# Mutating a minibinder against CheD 2

The target is the probable chemoreceptor glutamine deamidase CheD 2 from Anaeromyxobacter dehalogenans.

Target sequence: MSLVTVGIGDLAVTGDPRAVIVTHGLGSCIALVAWDPGLRVGGMLHFQLPASALSPERALDAPGTFADTGIPLLFHRLYARGCRKEALVVKAAGGGSFNDRGGAFDIGRRNHAAMWRILRHARVAVVAEDVGGSRSRTVRLFLDSGRVTVQSGDQVAPL

Starting binder sequence: MKLTHQENVKEIIEAQREFLGEDFTDRSKEYKKDLLEYFRELLEYLEKKEQTPEMKEYMSYLKESIEKLEKQLQ

Modelled complex:
Amino acid sequence: MSLVTVGIGDLAVTGDPRAVIVTHGLGSCIALVAWDPGLRVGGMLHFQLPASALSPERALDAPGTFADTGIPLLFHRLYARGCRKEALVVKAAGGGSFNDRGGAFDIGRRNHAAMWRILRHARVAVVAEDVGGSRSRTVRLFLDSGRVTVQSGDQVAPL
Amino acid sequence: MKLTHQENVKEIIEAQREFLGEDFTDRSKEYKKDLLEYFRELLEYLEKKEQTPEMKEYMSYLKESIEKLEKQLQ
Repeated sequence: MSLVTVGIGDLAVTGDPRAVIVTHGLGSCIALVAWDPGLRVGGMLHFQLPASALSPERALDAPGTFADTGIPLLFHRLYARGCRKEALVVKAAGGGSFNDRGGAFDIGRRNHAAMWRILRHARVAVVAEDVGGSRSRTVRLFLDSGRVTVQSGDQVAPL
Repeated sequence: MKLTHQENVKEIIEAQREFLGEDFTDRSKEYKKDLLEYFRELLEYLEKKEQTPEMKEYMSYLKESIEKLEKQLQ
């Protein structure tokens, strides 16, 4: 087993069947996971904020930080491995809501909305989600199978 | 591998062209309107920020895409 850790604003793509891509500490951030079952290539993006306009300099330095720059970049890296958009199985987790004052300050909901807007424009479906709530999450993609798990506290569930 | 801001902008533009498309002629009118709104919102935000050469390059891509969609929706 080979752990590939994805931090905030990072992404990783691999075809190594021994790899497990993992990201921790998903509060309002979202992990977007894509898996090509034919090529057995997978990737994960951990984005923190919905739009690069919030900080254009950060987008140039760390494009994975934002949904609108990070999501296309994840797919770009998968395409470089031979994946096709139509073959990718896409799942998402995170986007927790920790502010009870309202939607405008709910970064998790804004991240989730931004993700869906961008994916809808690209006509990419998400086949499974574990989003919202007020849980911290850890997400793993197992390259030997394409299996995705979400862990919150002591509970681990398939996604 | 660490990339410069200029290299990142070029990769971001390339990634967005690949992911969202360059030629929208065979897309529905509803799809084109949604995408146009997205590009306009992003351009509007970026125009309010300090302009670097890299940001201008990205904004040029957005303007090009907006122009294509506007012509197709006429």

All structures and binding effects described here are computed predictions, not laboratory measurements.

## Step 1: Glu11Gln and Ala15Leu

In the binder's first helix, Glu11 forms a salt bridge with target Arg77 and touches Leu73 and His76, while Ala15 sits against target Pro72 and His76. Do Glu11Gln and Ala15Leu make this a weaker binder?

Yes, it is predicted to be weaker, so the start remains the running best. Gln11 has no lasting contact, and Leu15 meets target Leu73 and His76. Leucine may be too bulky for this spot, though its effect is not separated from that of the lost salt bridge.

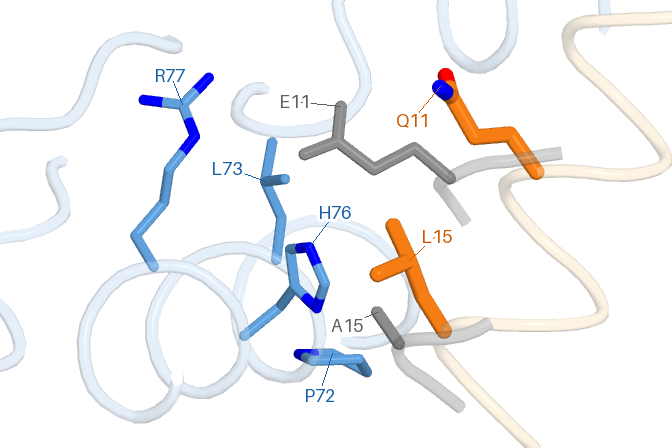
Ala15Leu and Glu11Gln near target Pro72, Leu73, His76 and Arg77, with old side chains gray, new ones orange and target residues blue. These views use one predicted model apiece and draw its polar contacts as dashes; the text counts only contacts that most of the models share.

## Step 2: Leu42Met, Leu46Tyr and Thr52Ile

In the binder's second helix, Leu42 touches target Ala53 and Leu46 touches target Pro56, while loop residue Thr52 has no stable contact. Do Leu42Met, Leu46Tyr and Thr52Ile weaken binding?

No, they greatly strengthen predicted binding, and all are carried forward. Tyr46 hydrogen-bonds to target Ser52 and lies against Ala53 and Pro56. Ile52 reaches target Pro56, Glu57 and Leu60, and Met42 grazes target Asp68. Fuller coverage of this patch may explain the gain, but no single mutation can take the credit.

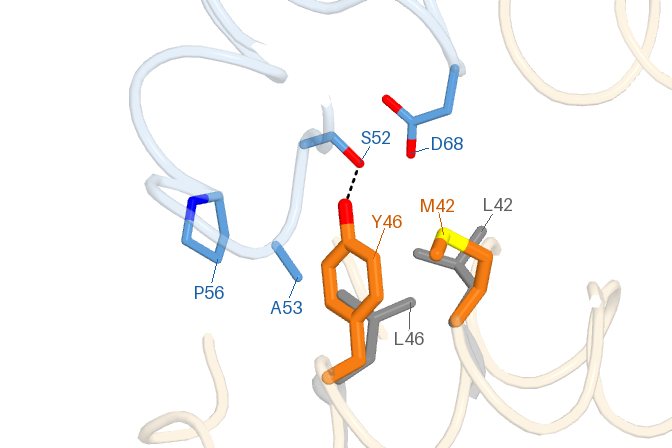
Leu46Tyr and Leu42Met beside target Ser52, Ala53, Pro56 and Asp68.

## Step 3: Glu22Asp and Arg27Ala

In a binder loop, Glu22 has no regular partner, and Arg27 rests against the target's similarly charged Arg123. Is the variant with Glu22Asp and Arg27Ala a weaker or stronger partner?

Apparently neither, by prediction, and the running best stands. Asp22 stays unengaged, and Ala27 only brushes target Arg123. Relief from repulsion may be offset by lost packing.

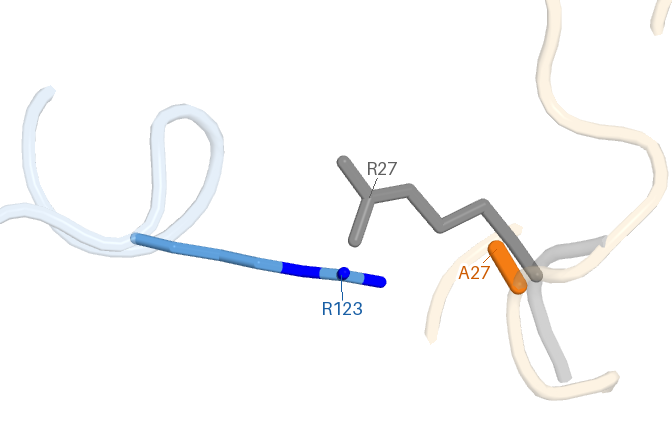
Arg27Ala beside target Arg123.

## Step 4: His5Trp and Tyr46His

Binder His5 touches target Leu60 and hydrogen-bonds to Asp61, while Tyr46 covers target Ser52, Ala53 and Pro56. Can a variant with His5Trp and Tyr46His out-bind the running best?

No, it is predicted to fall far short and is dropped. Trp5 keeps the old contacts and adds target Glu57. His46 still hydrogen-bonds to target Ser52 but no longer packs against it. These modest differences do not explain so large a loss.

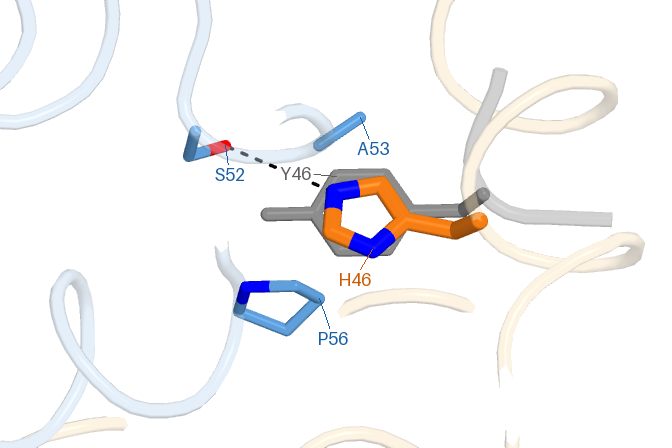
Tyr46His beside target Ser52, Ala53 and Pro56.

## Step 5: Ile12His and Glu54Tyr

Binder Ile12 nestles against target Pro63 and Thr69, and Glu54, in the binder's third helix, touches target Leu60. Might Ile12His and Glu54Tyr make a weaker binder?

Yes, modelled binding is weaker, and neither is kept. His12 contacts target Leu60 and Pro63 but loses Thr69, while Tyr54 stays on target Leu60. A polar ring may fit position 12 less well than a branched hydrocarbon, though either mutation could be responsible.

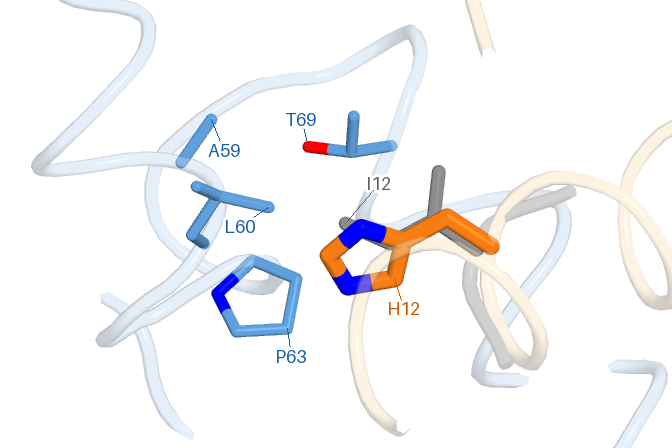
Ile12His among target Ala59, Leu60, Pro63 and Thr69.

## Step 6: Glu14Lys and Tyr45Glu

Binder Glu14 leans on target His76, and Tyr45 on target Ala53. Do Glu14Lys and Tyr45Glu weaken binding?

No, they strengthen it in the prediction, giving a new running best. Lys14 still touches target His76, Glu45 hardly reaches target Ala53, and binder Tyr38 gains contact with target Ile118. The redistributed charge may help, but the contacts offer no clear explanation.

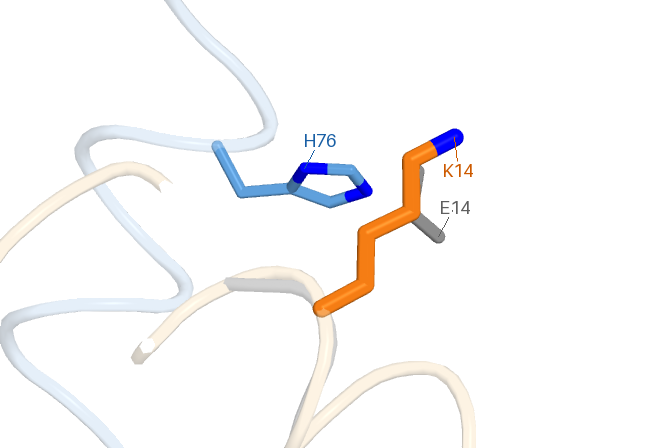
Glu14Lys beside target His76.

## Step 7: Asp34Glu and Tyr46Leu

Binder Asp34 pairs with target Arg120 and touches His121, while Tyr46 hydrogen-bonds to target Ser52. Do Asp34Glu and Tyr46Leu give a weaker or stronger partner?

Neither, the prediction suggests, so the running best stays. Glu34 keeps the salt bridge, and Leu46 gives up target Ser52 but retains Ala53 and Pro56. The tyrosine's hydrogen bond therefore seems dispensable.

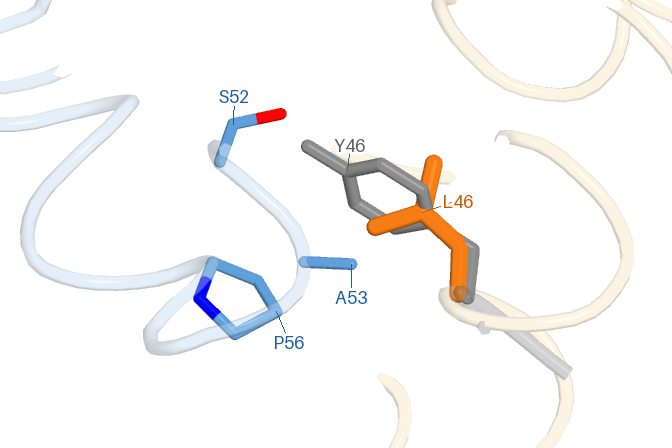
Tyr46Leu beside target Ser52, Ala53 and Pro56.

## Step 8: Phe19Leu and Glu54Met

Binder Phe19 sits among target Ile71, Pro72, Phe75, Lys85, Ile118, Leu119, Ala122 and Val124, whereas Glu54 just skims target Leu60. Can a variant with Phe19Leu and Glu54Met out-bind the running best?

No, it ties in the prediction and is set aside. Leu19 keeps target Ile71, Pro72, Phe75 and Ala122, plus the hydrogen bond from its backbone to target Lys85. Met54 remains marginal. A smaller hydrophobic residue apparently fills enough of the pocket.

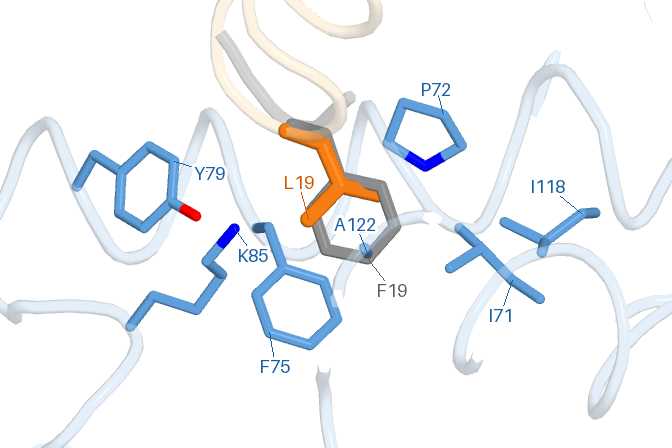
Phe19Leu among target Ile71, Pro72, Phe75, Tyr79, Lys85, Ile118 and Ala122.

## Step 9: Tyr31Glu and Asp34Ala

Binder Tyr31 hydrogen-bonds to the backbone of target His121, and Asp34 bridges to target Arg120; both rest against that histidine. Would Tyr31Glu and Asp34Ala make a weaker binder?

Not weaker; slightly stronger, in fact, as computed, and both are kept. Ala34 scarcely meets target His121, but binder Glu31 and Asp26 now form salt bridges with target Arg123. Negative charge around that arginine plausibly outweighs the lost contacts.

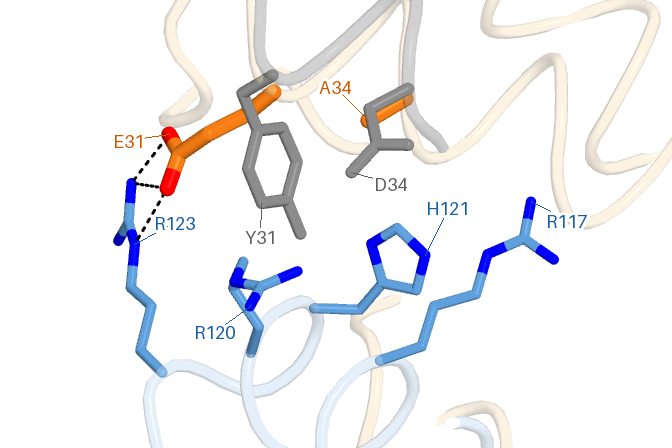
Asp34Ala and Tyr31Glu near target Arg117, Arg120, His121 and Arg123.

## Step 10: Met1Arg and Met55Val

Binder Met1 has no consistent contact, and Met55 lies against target Pro56 and Leu60. Do Met1Arg and Met55Val weaken binding?

No, predicted binding strengthens slightly, and both join the running best. Arg1 stays unengaged and Val55 touches only target Pro56. Binder Lys49 gains a hydrogen bond to the backbone of target Ala53, while binder Met42 and Ile52 lose contacts. The loop may settle differently, but the cause of the gain is unclear.

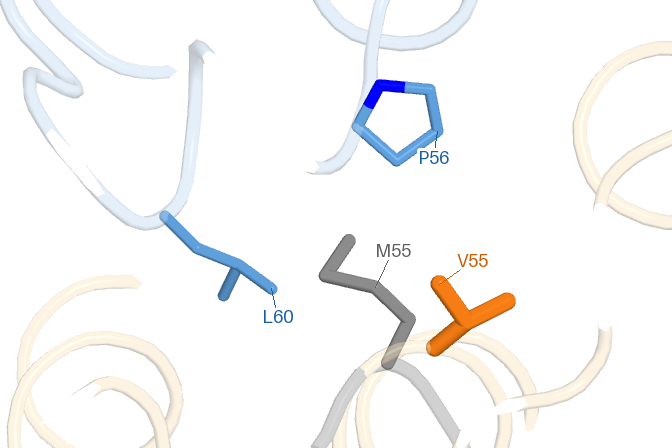
Met55Val beside target Pro56 and Leu60.

## Step 11: Asn8Leu and Arg27Tyr

Binder Asn8 and Arg27 hydrogen-bond to the target backbone at Leu60 and His121, respectively. Is the variant with Asn8Leu and Arg27Tyr a weaker or stronger partner?

Apparently neither, as modelled, so it is not kept. Leu8 only grazes target Leu60 and Pro63, and binder Glu11 loses its salt bridge. Tyr27 preserves the backbone bond without placing a positive charge near target Arg123, which may balance those losses.

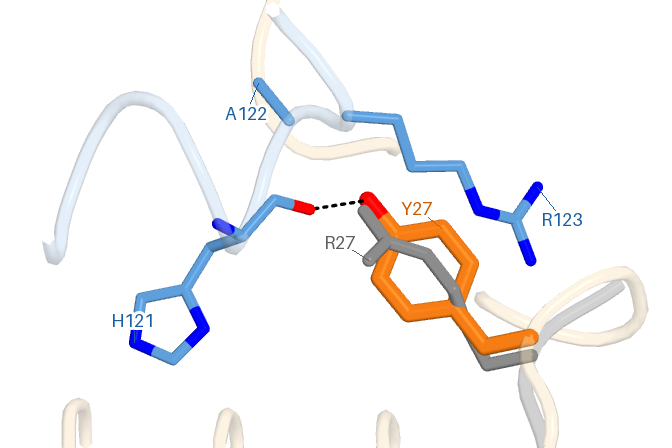
Arg27Tyr beside target His121, Ala122 and Arg123.

## Step 12: His5Arg, Phe24Leu and Arg27Leu

Binder His5 contacts target Leu60 and Asp61, Phe24 has no steady partner, and Arg27 bonds to the backbone of target His121. Can a variant with His5Arg, Phe24Leu and Arg27Leu out-bind the running best?

No, the computed result is a tie, and nothing is carried forward. Arg5 forms salt bridges with target Glu57 and Asp61, Leu24 stays unengaged, and Leu27 loses the hydrogen bond. Surface salt bridges compete with water, so they may add little here.

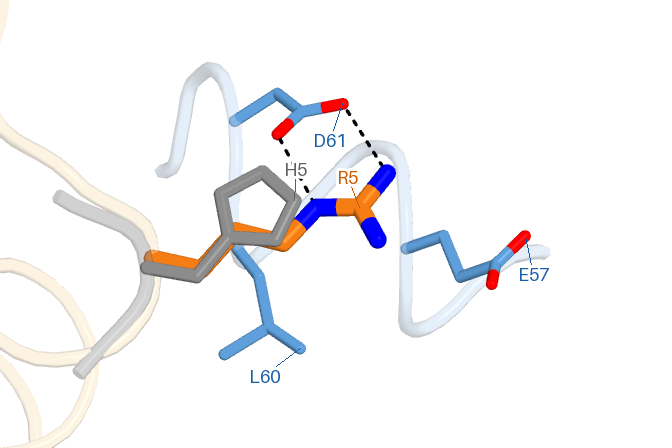
His5Arg beside target Glu57, Leu60 and Asp61.

## Step 13: Arg1Lys and Tyr46Leu

Binder Arg1 makes no lasting contact, while Tyr46 spans target Ser52, Ala53 and Pro56. Do Arg1Lys and Tyr46Leu make this a weaker binder?

Not weaker, just equivalent in the prediction, and the running best holds. Lys1 is also unengaged, and Leu46 touches only target Ala53. Modest hydrophobic contact again seems sufficient at position 46.

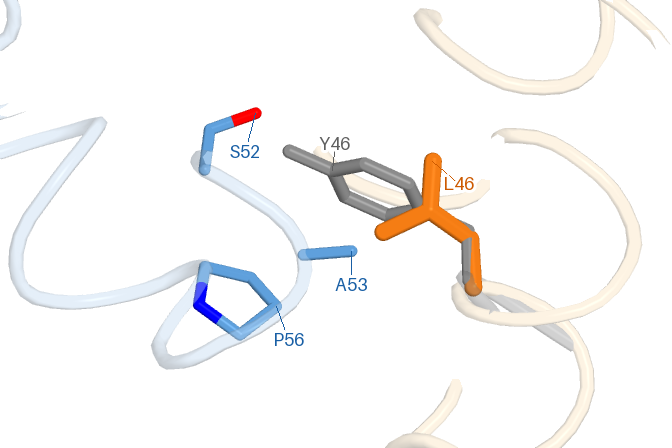
Tyr46Leu near target Ser52, Ala53 and Pro56.

## Step 14: His5Arg, Glu31Gln and Ala34Glu

Binder His5 hydrogen-bonds to target Asp61, Glu31 pairs with target Arg123, and Ala34 brushes target His121. Do His5Arg, Glu31Gln and Ala34Glu weaken binding?

No, predicted binding looks unaffected, and the running best is retained. Arg5 bridges to target Glu57 and Asp61, and Glu34 to target Arg120, but Gln31 loses its partner. The changes may cancel, or each may matter little.

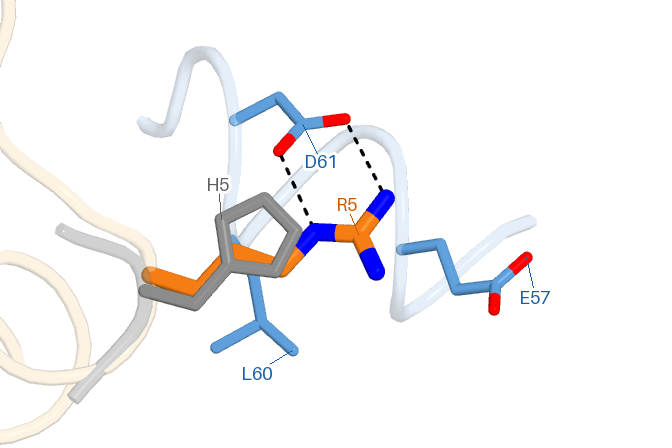
His5Arg near target Glu57, Leu60 and Asp61.

## Step 15: Tyr38Val and Val55Leu

Binder Tyr38 lies across target Arg117, Ile118 and His121, and Val55 touches target Pro56. Do Tyr38Val and Val55Leu give a weaker or stronger partner?

Weaker, it appears from the prediction, so both are dropped. Val38 keeps target Arg117 and His121 but misses Ile118, while Leu55 still meets target Pro56. Valine's shorter reach is the likelier cause, though it is not tested alone.

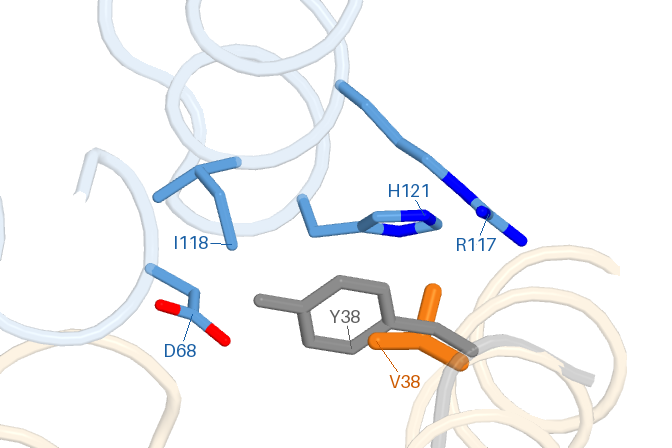
Tyr38Val among target Asp68, Arg117, Ile118 and His121.

## Step 16: Glu11Asn and Tyr46Leu

Binder Glu11 bridges to target Arg77 and touches Leu73 and His76, while Tyr46 meets target Ser52, Ala53 and Pro56. Can a variant with Glu11Asn and Tyr46Leu out-bind the running best?

No, it is predicted to tie and is not adopted. Asn11 just skims target Leu73, and Leu46 keeps only target Ala53. The salt bridge seems expendable, which points toward Ala15Leu as the problem in step 1.

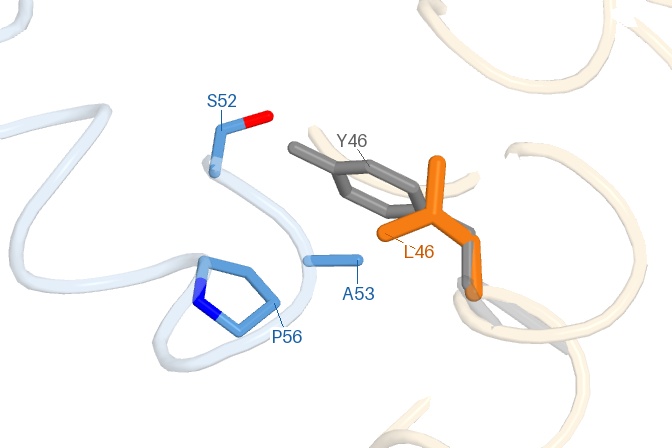
Tyr46Leu alongside target Ser52, Ala53 and Pro56.

## Which design comes out best?

The design from step 10 ranks highest, with far better predicted binding than the start and a confidently modelled interface. It carries Met1Arg, Glu14Lys, Tyr31Glu, Asp34Ala, Leu42Met, Tyr45Glu, Leu46Tyr, Thr52Ile and Met55Val.

Final binder sequence: RKLTHQENVKEIIKAQREFLGEDFTDRSKEEKKALLEYFREMLEEYEKKEQIPEVKEYMSYLKESIEKLEKQLQ

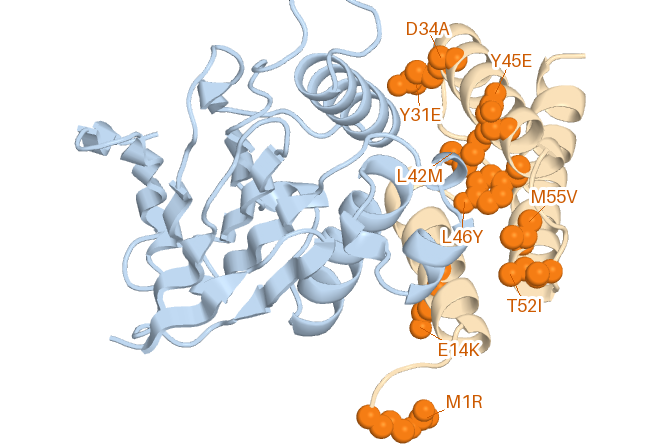
The final complex, with the target pale blue, the binder pale orange and side chains that differ from the start as orange spheres.

## What does this target want from a binder?

The predictions favor a first helix with hydrophobic residues of suitable size: isoleucine at 12 against target Pro63 and Thr69, a small alanine at 15 against target Pro72 and His76, and phenylalanine or leucine at 19 in the pocket around target Phe75. On the second helix, they favor a large side chain such as tyrosine at 38, reaching target Ile118. More mildly, they favor glutamate at 31, facing target Arg123, together with alanine at 34.

The largest predicted gain comes from binder Met42, Tyr46 and Ile52 as a group. Its source remains uncertain, since leucine appears to serve equally well at 46, and the other two have no steady contacts in the final model.

The pairs to avoid are His5Trp with Tyr46His above all, then Glu11Gln with Ala15Leu, Ile12His with Glu54Tyr, and Tyr38Val with Val55Leu. Variants adding salt bridges at binder positions 5 and 34 bring no net gain, so the predictions seem to favor well-fitted packing over simply adding charge pairs.